The target was a protein kinase-like domain-containing protein from Anthemideae.

Target sequence: MSLTWVRRLEISVGVAHALSFIHYDEPRDFSVIHRNIYSDIVYLNDEWEPKLSGFRRSMKIKASERHHSFDDGACPYTPGYVDSTLMETNTVNHKSDMYSFGIVLFEVLCGRESVIDSDSNKYLAPLAVTHYKEKTLNEIIDWDLWSQMDSQSFNIFAETAYACLNEERSKRPNIDEIVPRLEKALELQLEHQNALYYMS

Starting nanobody, numbered sequentially along the chain: QVQLVESGGGLVQAGGSLRLSCGASGTISDFNALGWYRQASGKQRELVASILFDGFILYADSVKGRFTISRDNAKNTVYLQMNSLKPEDTAVYYCKAVYIRRGKLYNYWGQGTQVTVSS

The two are predicted to dock like this:
Amino acid sequence: MSLTWVRRLEISVGVAHALSFIHYDEPRDFSVIHRNIYSDIVYLNDEWEPKLSGFRRSMKIKASERHHSFDDGACPYTPGYVDSTLMETNTVNHKSDMYSFGIVLFEVLCGRESVIDSDSNKYLAPLAVTHYKEKTLNEIIDWDLWSQMDSQSFNIFAETAYACLNEERSKRPNIDEIVPRLEKALELQLEHQNALYYMS
Amino acid sequence: QVQLVESGGGLVQAGGSLRLSCGASGTISDFNALGWYRQASGKQRELVASILFDGFILYADSVKGRFTISRDNAKNTVYLQMNSLKPEDTAVYYCKAVYIRRGKLYNYWGQGTQVTVSS
């Protein structure tokens, strides 16, 4: 069953809220870095409501230090979801989760897993980044999905996903900046579909 | 509409124990997070303990080792076992549930239950 653009936006916003909760829940004096975000740890219930899981490798840090880098130790990483800074320096911060989240957003957009060993474009990230820069992302999106999208909704979503993949961690948006962007993308899509309904 | 009702608060001497309960009208296994928060007189509300969807547990440093959060999905109830209580644990304790539906986040709060620890 193919998911609609509205449903994919709802799932994306939901995962963003879950990440925002662990990064920025204000009533506590600590923050949590997930360290293992990839599509398989997002559980969807029978009503397509996303639940973030996979916290066994999570790192608890002081909220005042959330922007610091921390030694990752010998924690295994999932290929296709980690940034070069982790691989080069063995350090993490909450921006590491933002890179992994950006990969998940492109998986949602393009309808494929980040890593397909048998594909000539094995890794989604370089493929999606190239198409984003060339303004040809529609070429790697299913036509039925593309035909549903409000252009402004798509542009905000794609720009948001691309911003998360910035090579420089400090230039990546925080999750609390991402939530309202994705909510806007959802709002625009809902308005688009309502306008079409009432014009016909 | 999710309703949360706390019980089990009261007066206890330092070193004692209490168990708080929070009954929910919704199915607690569907929540993204469940937790206990507290607010001492004149202070901001703070997290005490939280259970995330997959069962991962977070504690405030001030209660780690003394408090235990748990849930019983069949009874639709979340618990806070508080041992080795100290006067600084005196506060109103609130149950919180976090639910995400159709791209929106909902926070549900209970009415609170008073815990007073005397020296």

All structures and binding outcomes here were computed, and none was measured experimentally.

The first variant introduced R102K, and what we saw was about steady predicted binding. Arginine and lysine at this CDR3 position both lay against target E10, so either long, positive side chain seemed to serve. The starting design remained the running best.

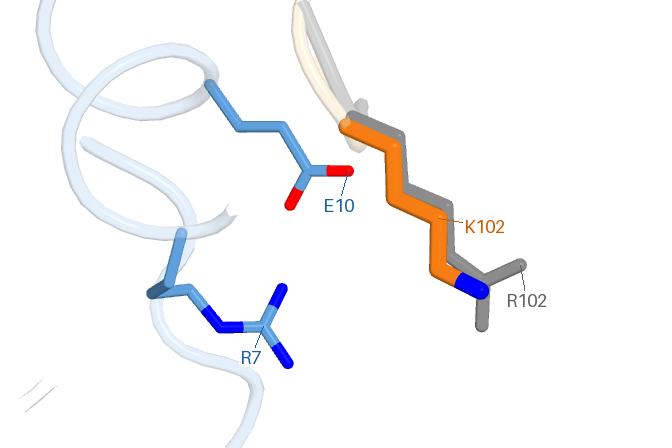
R102K beside target R7 and E10, with the old side chain in gray, the new one in orange and target residues in blue. Each close-up shows one of several predicted models, with close polar atoms joined by dashes; only those that persist from model to model count as bonds in the text.

The effect of F56S on predicted affinity was strongly detrimental. In CDR2, the phenylalanine had rested against target F55 and S58, whereas serine only grazed F55. Losing that broad hydrophobic surface was the likely cost.

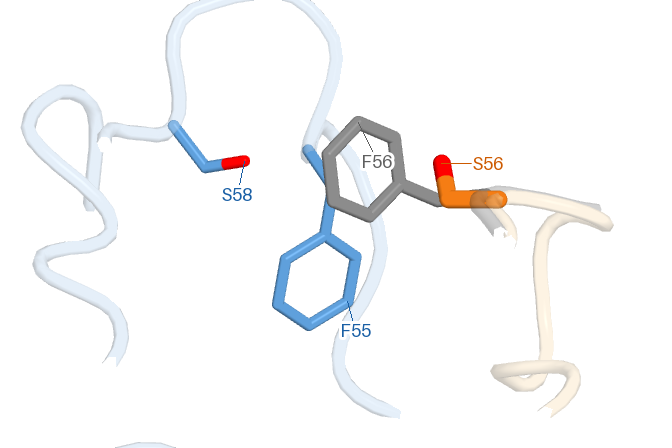
F56S with target F55 and S58.

Y59D/L105M made for a better predicted binder and became the running best. In CDR2, D59 kept the hydrogen bond to target K60, which used the binder's backbone and so needed no tyrosine. In CDR3, methionine replaced leucine against target H17. Elsewhere, binder D54 lost its bond to the backbone of target F55, binder F56 left target S58, and binder R102 came near the like-charged target R7. These contacts did not explain the gain, and neither substitution was tried alone.

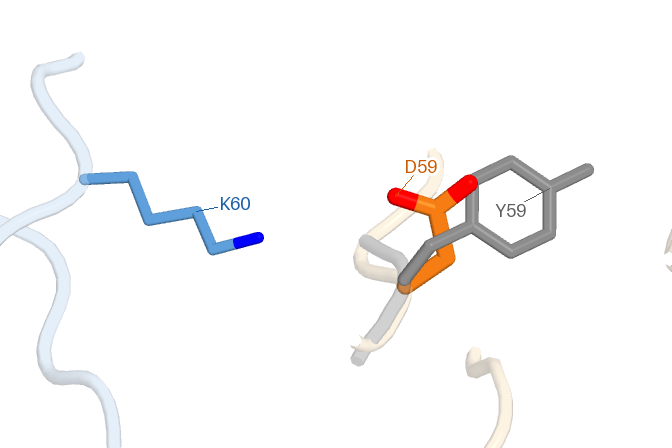
Y59D with target K60.

After F56Y/G103I, modelled binding moved sharply downward from the running best. Y56 held on to target F55 and reached S58. In CDR3, glycine had only brushed a helical patch of the target, where isoleucine now pressed against V13 and L186 and bonded through its backbone to H17. Binder D54 regained its lost bond, but binder R102 left target E10, and framework L47 lost its backbone bond with target P27. Bulk at 103 may have shifted the binder, though the pair did not isolate that.

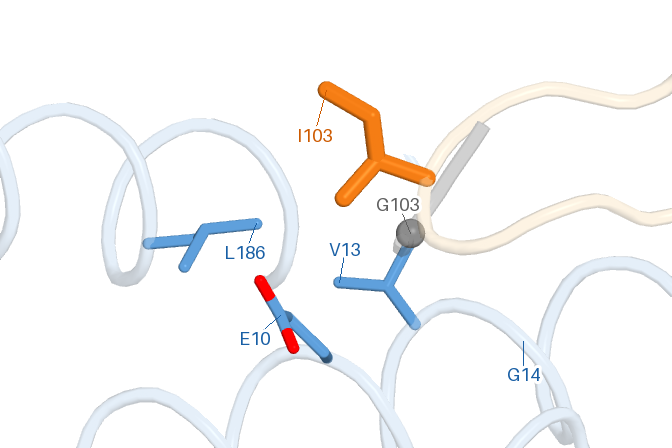
G103I among target E10, V13, G14 and L186.

With N32E/G103S introduced, we saw much looser predicted binding. In CDR1, N32 had hydrogen-bonded to the backbone of target P50; the longer glutamate bonded to that of target L52 instead and touched A18 and K51. S103 bonded to the backbone of target E10 and met V13. Meanwhile, binder Y99 lost its bond to target E49, and binder R102 left target E10 and R7. The new bonds may have come at the expense of how CDR3 sat.

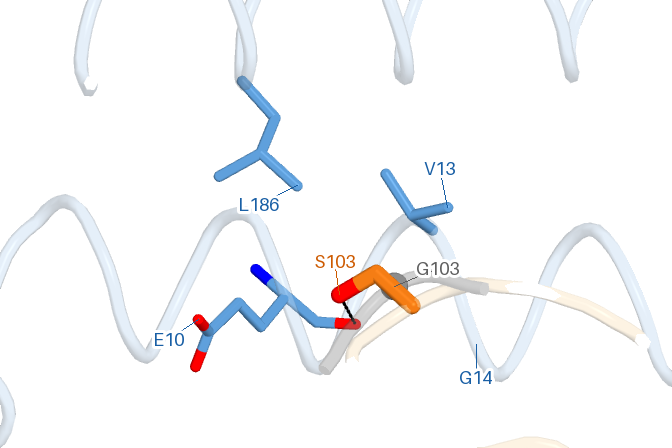
G103S among target E10, V13, G14 and L186.

The expected effect of D30Y/D54Y on affinity was severely detrimental. D30 in CDR1 had bonded through its backbone to target K51, while D54 in CDR2 had sat against target S53 and bonded to the backbone of G54. The variant could not be placed reliably, leaving its contacts unknown. Possibly a large ring did not fit where a short aspartate had approached the target's backbone.

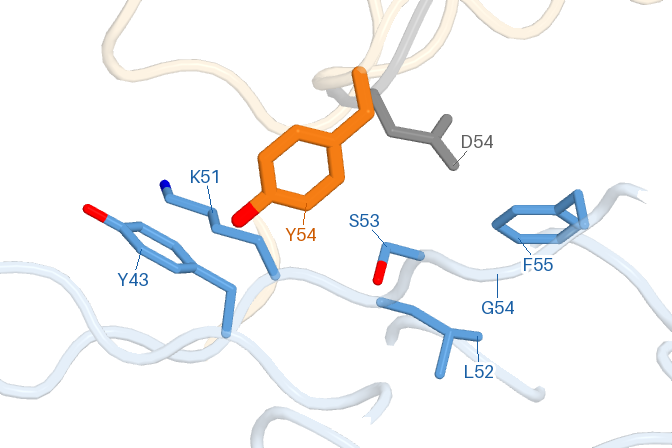
D54Y laid onto the earlier design's pose, near target S53, G54 and F55.

F56V/R102Y made for a worse binder in the prediction. V56 still touched target F55, Y102 kept target E10 while removing the like-charge pairing with R7, and binder D54 gained packing and a hydrogen bond with target F55. The contacts gave no obvious reason for the drop, although, as with F56S, position 56 had lost its aromatic ring.

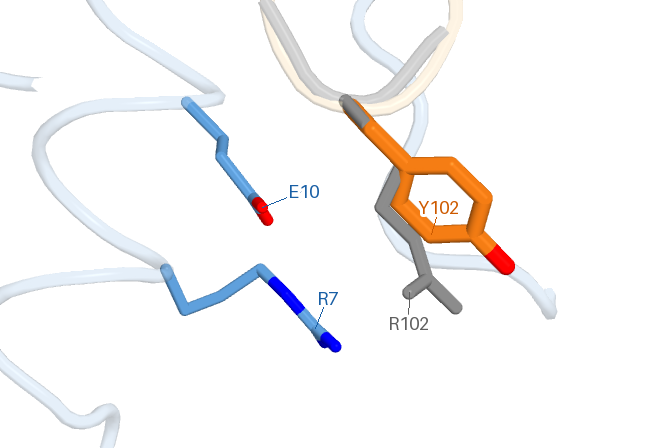
R102Y beside target R7 and E10.

Per the model, V98I/G103F moved binding far downward. In CDR3, I98 lay against target F21 as valine had. F103 met target V13 and L186 and bonded through its backbone to H17, but binder Y99 lost its bond to target E49 and binder R102 left target E10. All three replacements of G103 had coincided with losing that E10 contact, suggesting that the loop needed glycine's small size or flexibility, though each came with a second substitution.

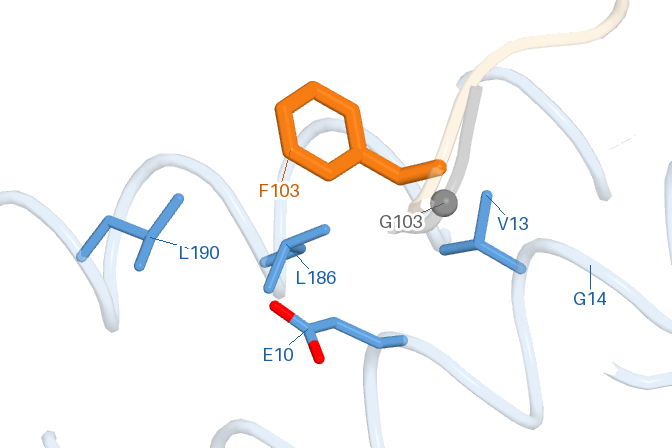
G103F among target E10, V13, G14, L186 and L190.

Introducing L52W/I100Q gave much looser computed binding. In CDR2, tryptophan extended leucine's contact with target F55 to F21 and I22, while binder A33 lost its hold on target F21. In CDR3, I100 had covered target G14, H17 and A18, but glutamine engaged only G14, adding a bond to its backbone. Binder Y99 also lost its bond to target E49. Gains elsewhere, including a salt bridge from binder R101 to target E47, did not compensate. Crowding at 52 or poorer hydrophobic coverage at 100 could have been responsible.

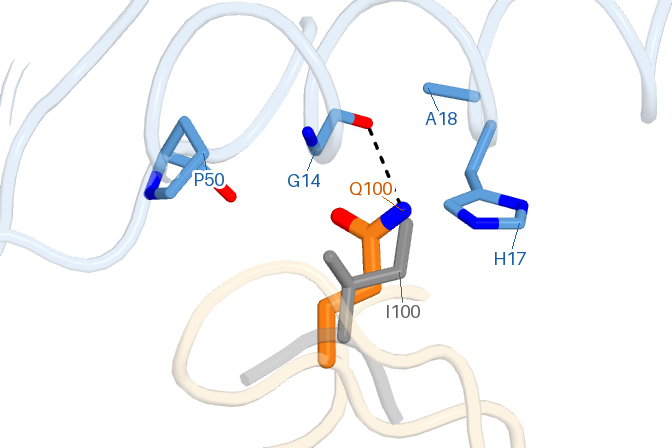
I100Q with target G14, H17, A18 and P50.

The effect of D30Q/F56Y on predicted affinity was beneficial, and both substitutions joined the running best. Q30 kept the backbone bond to target K51 and added a hydrogen bond to N45. Y56 kept a ring against target F55 and hydrogen-bonded to S58. Each added a polar contact while preserving the old one, so either could have helped. This also pointed to G103I as the likelier problem in F56Y/G103I.

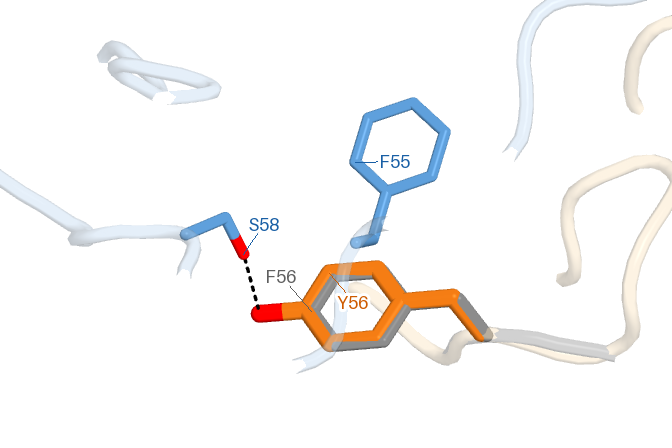
F56Y with target F55 and S58.

L52A/V98F made for a far worse predicted binder, with no dependable placement on the target. In the running best, binder L52 touched target F21 and F55, and binder V98 also met target F21. Alanine may have left a gap in this hydrophobic cluster, or phenylalanine may have overfilled it.

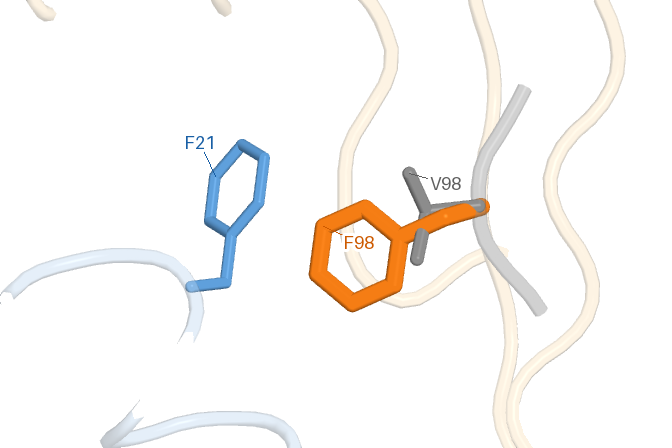
V98F beside target F21.

After L52Y/R102H, modelled binding fell steeply. Leucine had lain against target F21 and F55, and arginine against target E10, but the new complex was too uncertain to read. Tyrosine brought bulk and a hydroxyl to a greasy site, while histidine gave up reach and most of the positive charge; either might have hurt.

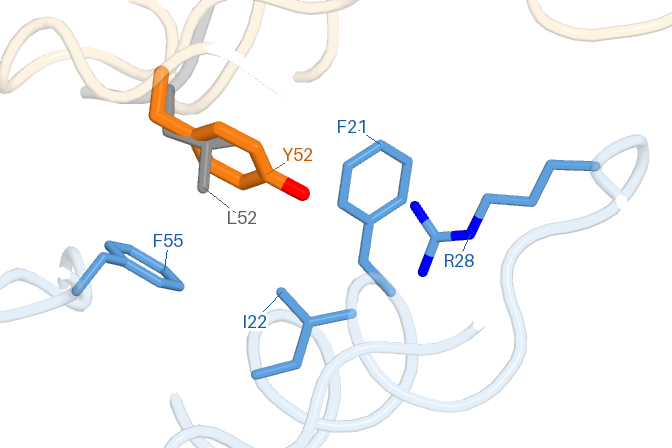
L52Y among target F21, I22, R28 and F55.

When L58A/I100V was introduced, we saw far looser predicted binding. L58 in CDR2 had rested on target F30, and I100 on target G14, H17 and A18. No trustworthy arrangement emerged, but both substitutions shortened hydrophobic side chains, making lost packing a reasonable guess.

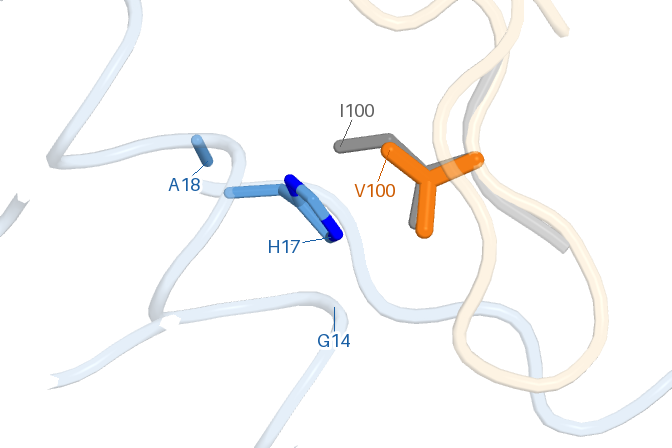
I100V with target G14, H17 and A18.

For K96R, the expected effect on affinity was beneficial, and it became the running best. This CDR3 position kept its salt bridge with target D25, although framework Y37 lost its hydrogen bond to that same aspartate. As the only substitution, arginine earned the credit, perhaps because its flat guanidinium group paired better with the carboxylate.

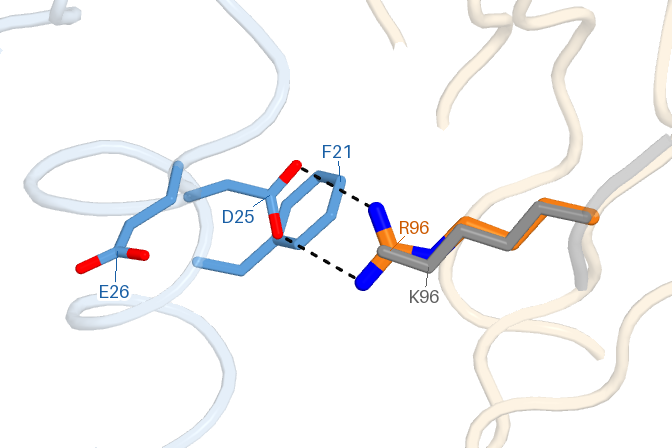
K96R with target F21, D25 and E26.

D54Y/R96G made for a much worse predicted binder, whose position on the target was unresolved. Glycine removed the side chain that had paired with target D25, and tyrosine again replaced the aspartate beside target S53 and G54. Both were plausible causes, and the variant could not separate them.

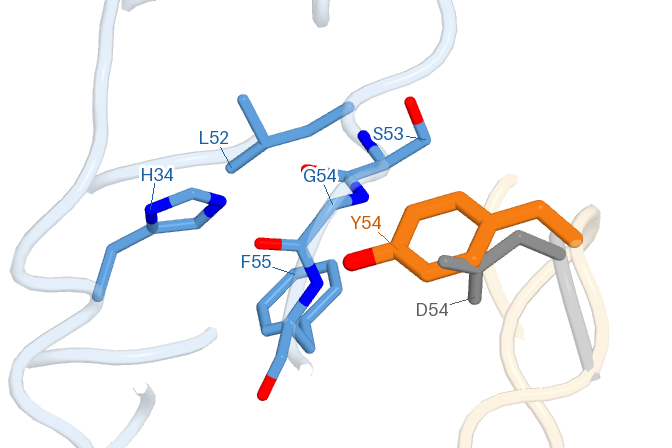
D54Y laid onto the earlier design's pose, near target H34, S53, G54 and F55.

The best design overall was D30Q/F56Y/Y59D/K96R/L105M, which had a confidently modelled interface and was predicted to bind far better than the start.

Final sequence: QVQLVESGGGLVQAGGSLRLSCGASGTISQFNALGWYRQASGKQRELVASILFDGYILDADSVKGRFTISRDNAKNTVYLQMNSLKPEDTAVYYCRAVYIRRGKMYNYWGQGTQVTVSS

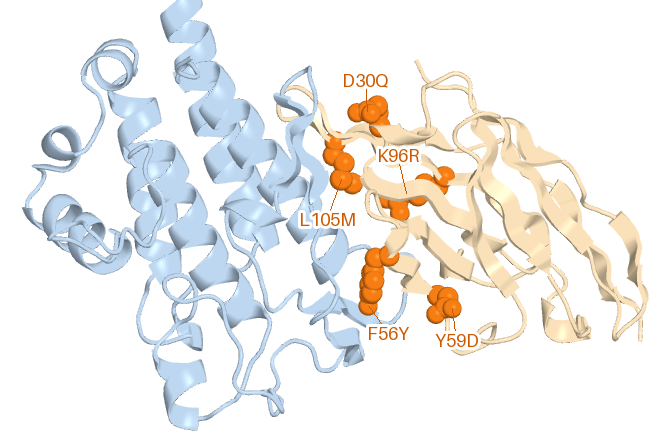
The final complex, with the target in pale blue, the binder in pale orange and side chains that differ from the start as orange spheres.

For this target, the predictions favored a binder with medium-sized hydrophobic side chains: L52 on target F55, V98 on target F21, L58 on target F30, and I100 along the target helix at G14, H17 and A18. They also favored an aromatic ring at binder position 56 against target F55, with tyrosine able to bond to target S58.

Among polar contacts, the clearest preference was arginine at binder position 96 opposite target D25. The best design also paired binder Q30 with target N45, D61 with target K60 and Y99 with target E49, and kept the short binder residues N32 and D54 bonded to the target's backbone. Binder D59 and M105 were supported only as a pair, while position 102 accepted arginine or lysine.

The predictions argued against removing the binder's ring at 56, giving G103 a side chain, putting tyrosine at 54, resizing L52, enlarging V98, trimming L58 or replacing I100. Apart from F56S, those warnings came from paired substitutions, so the blame on any one position remained an inference.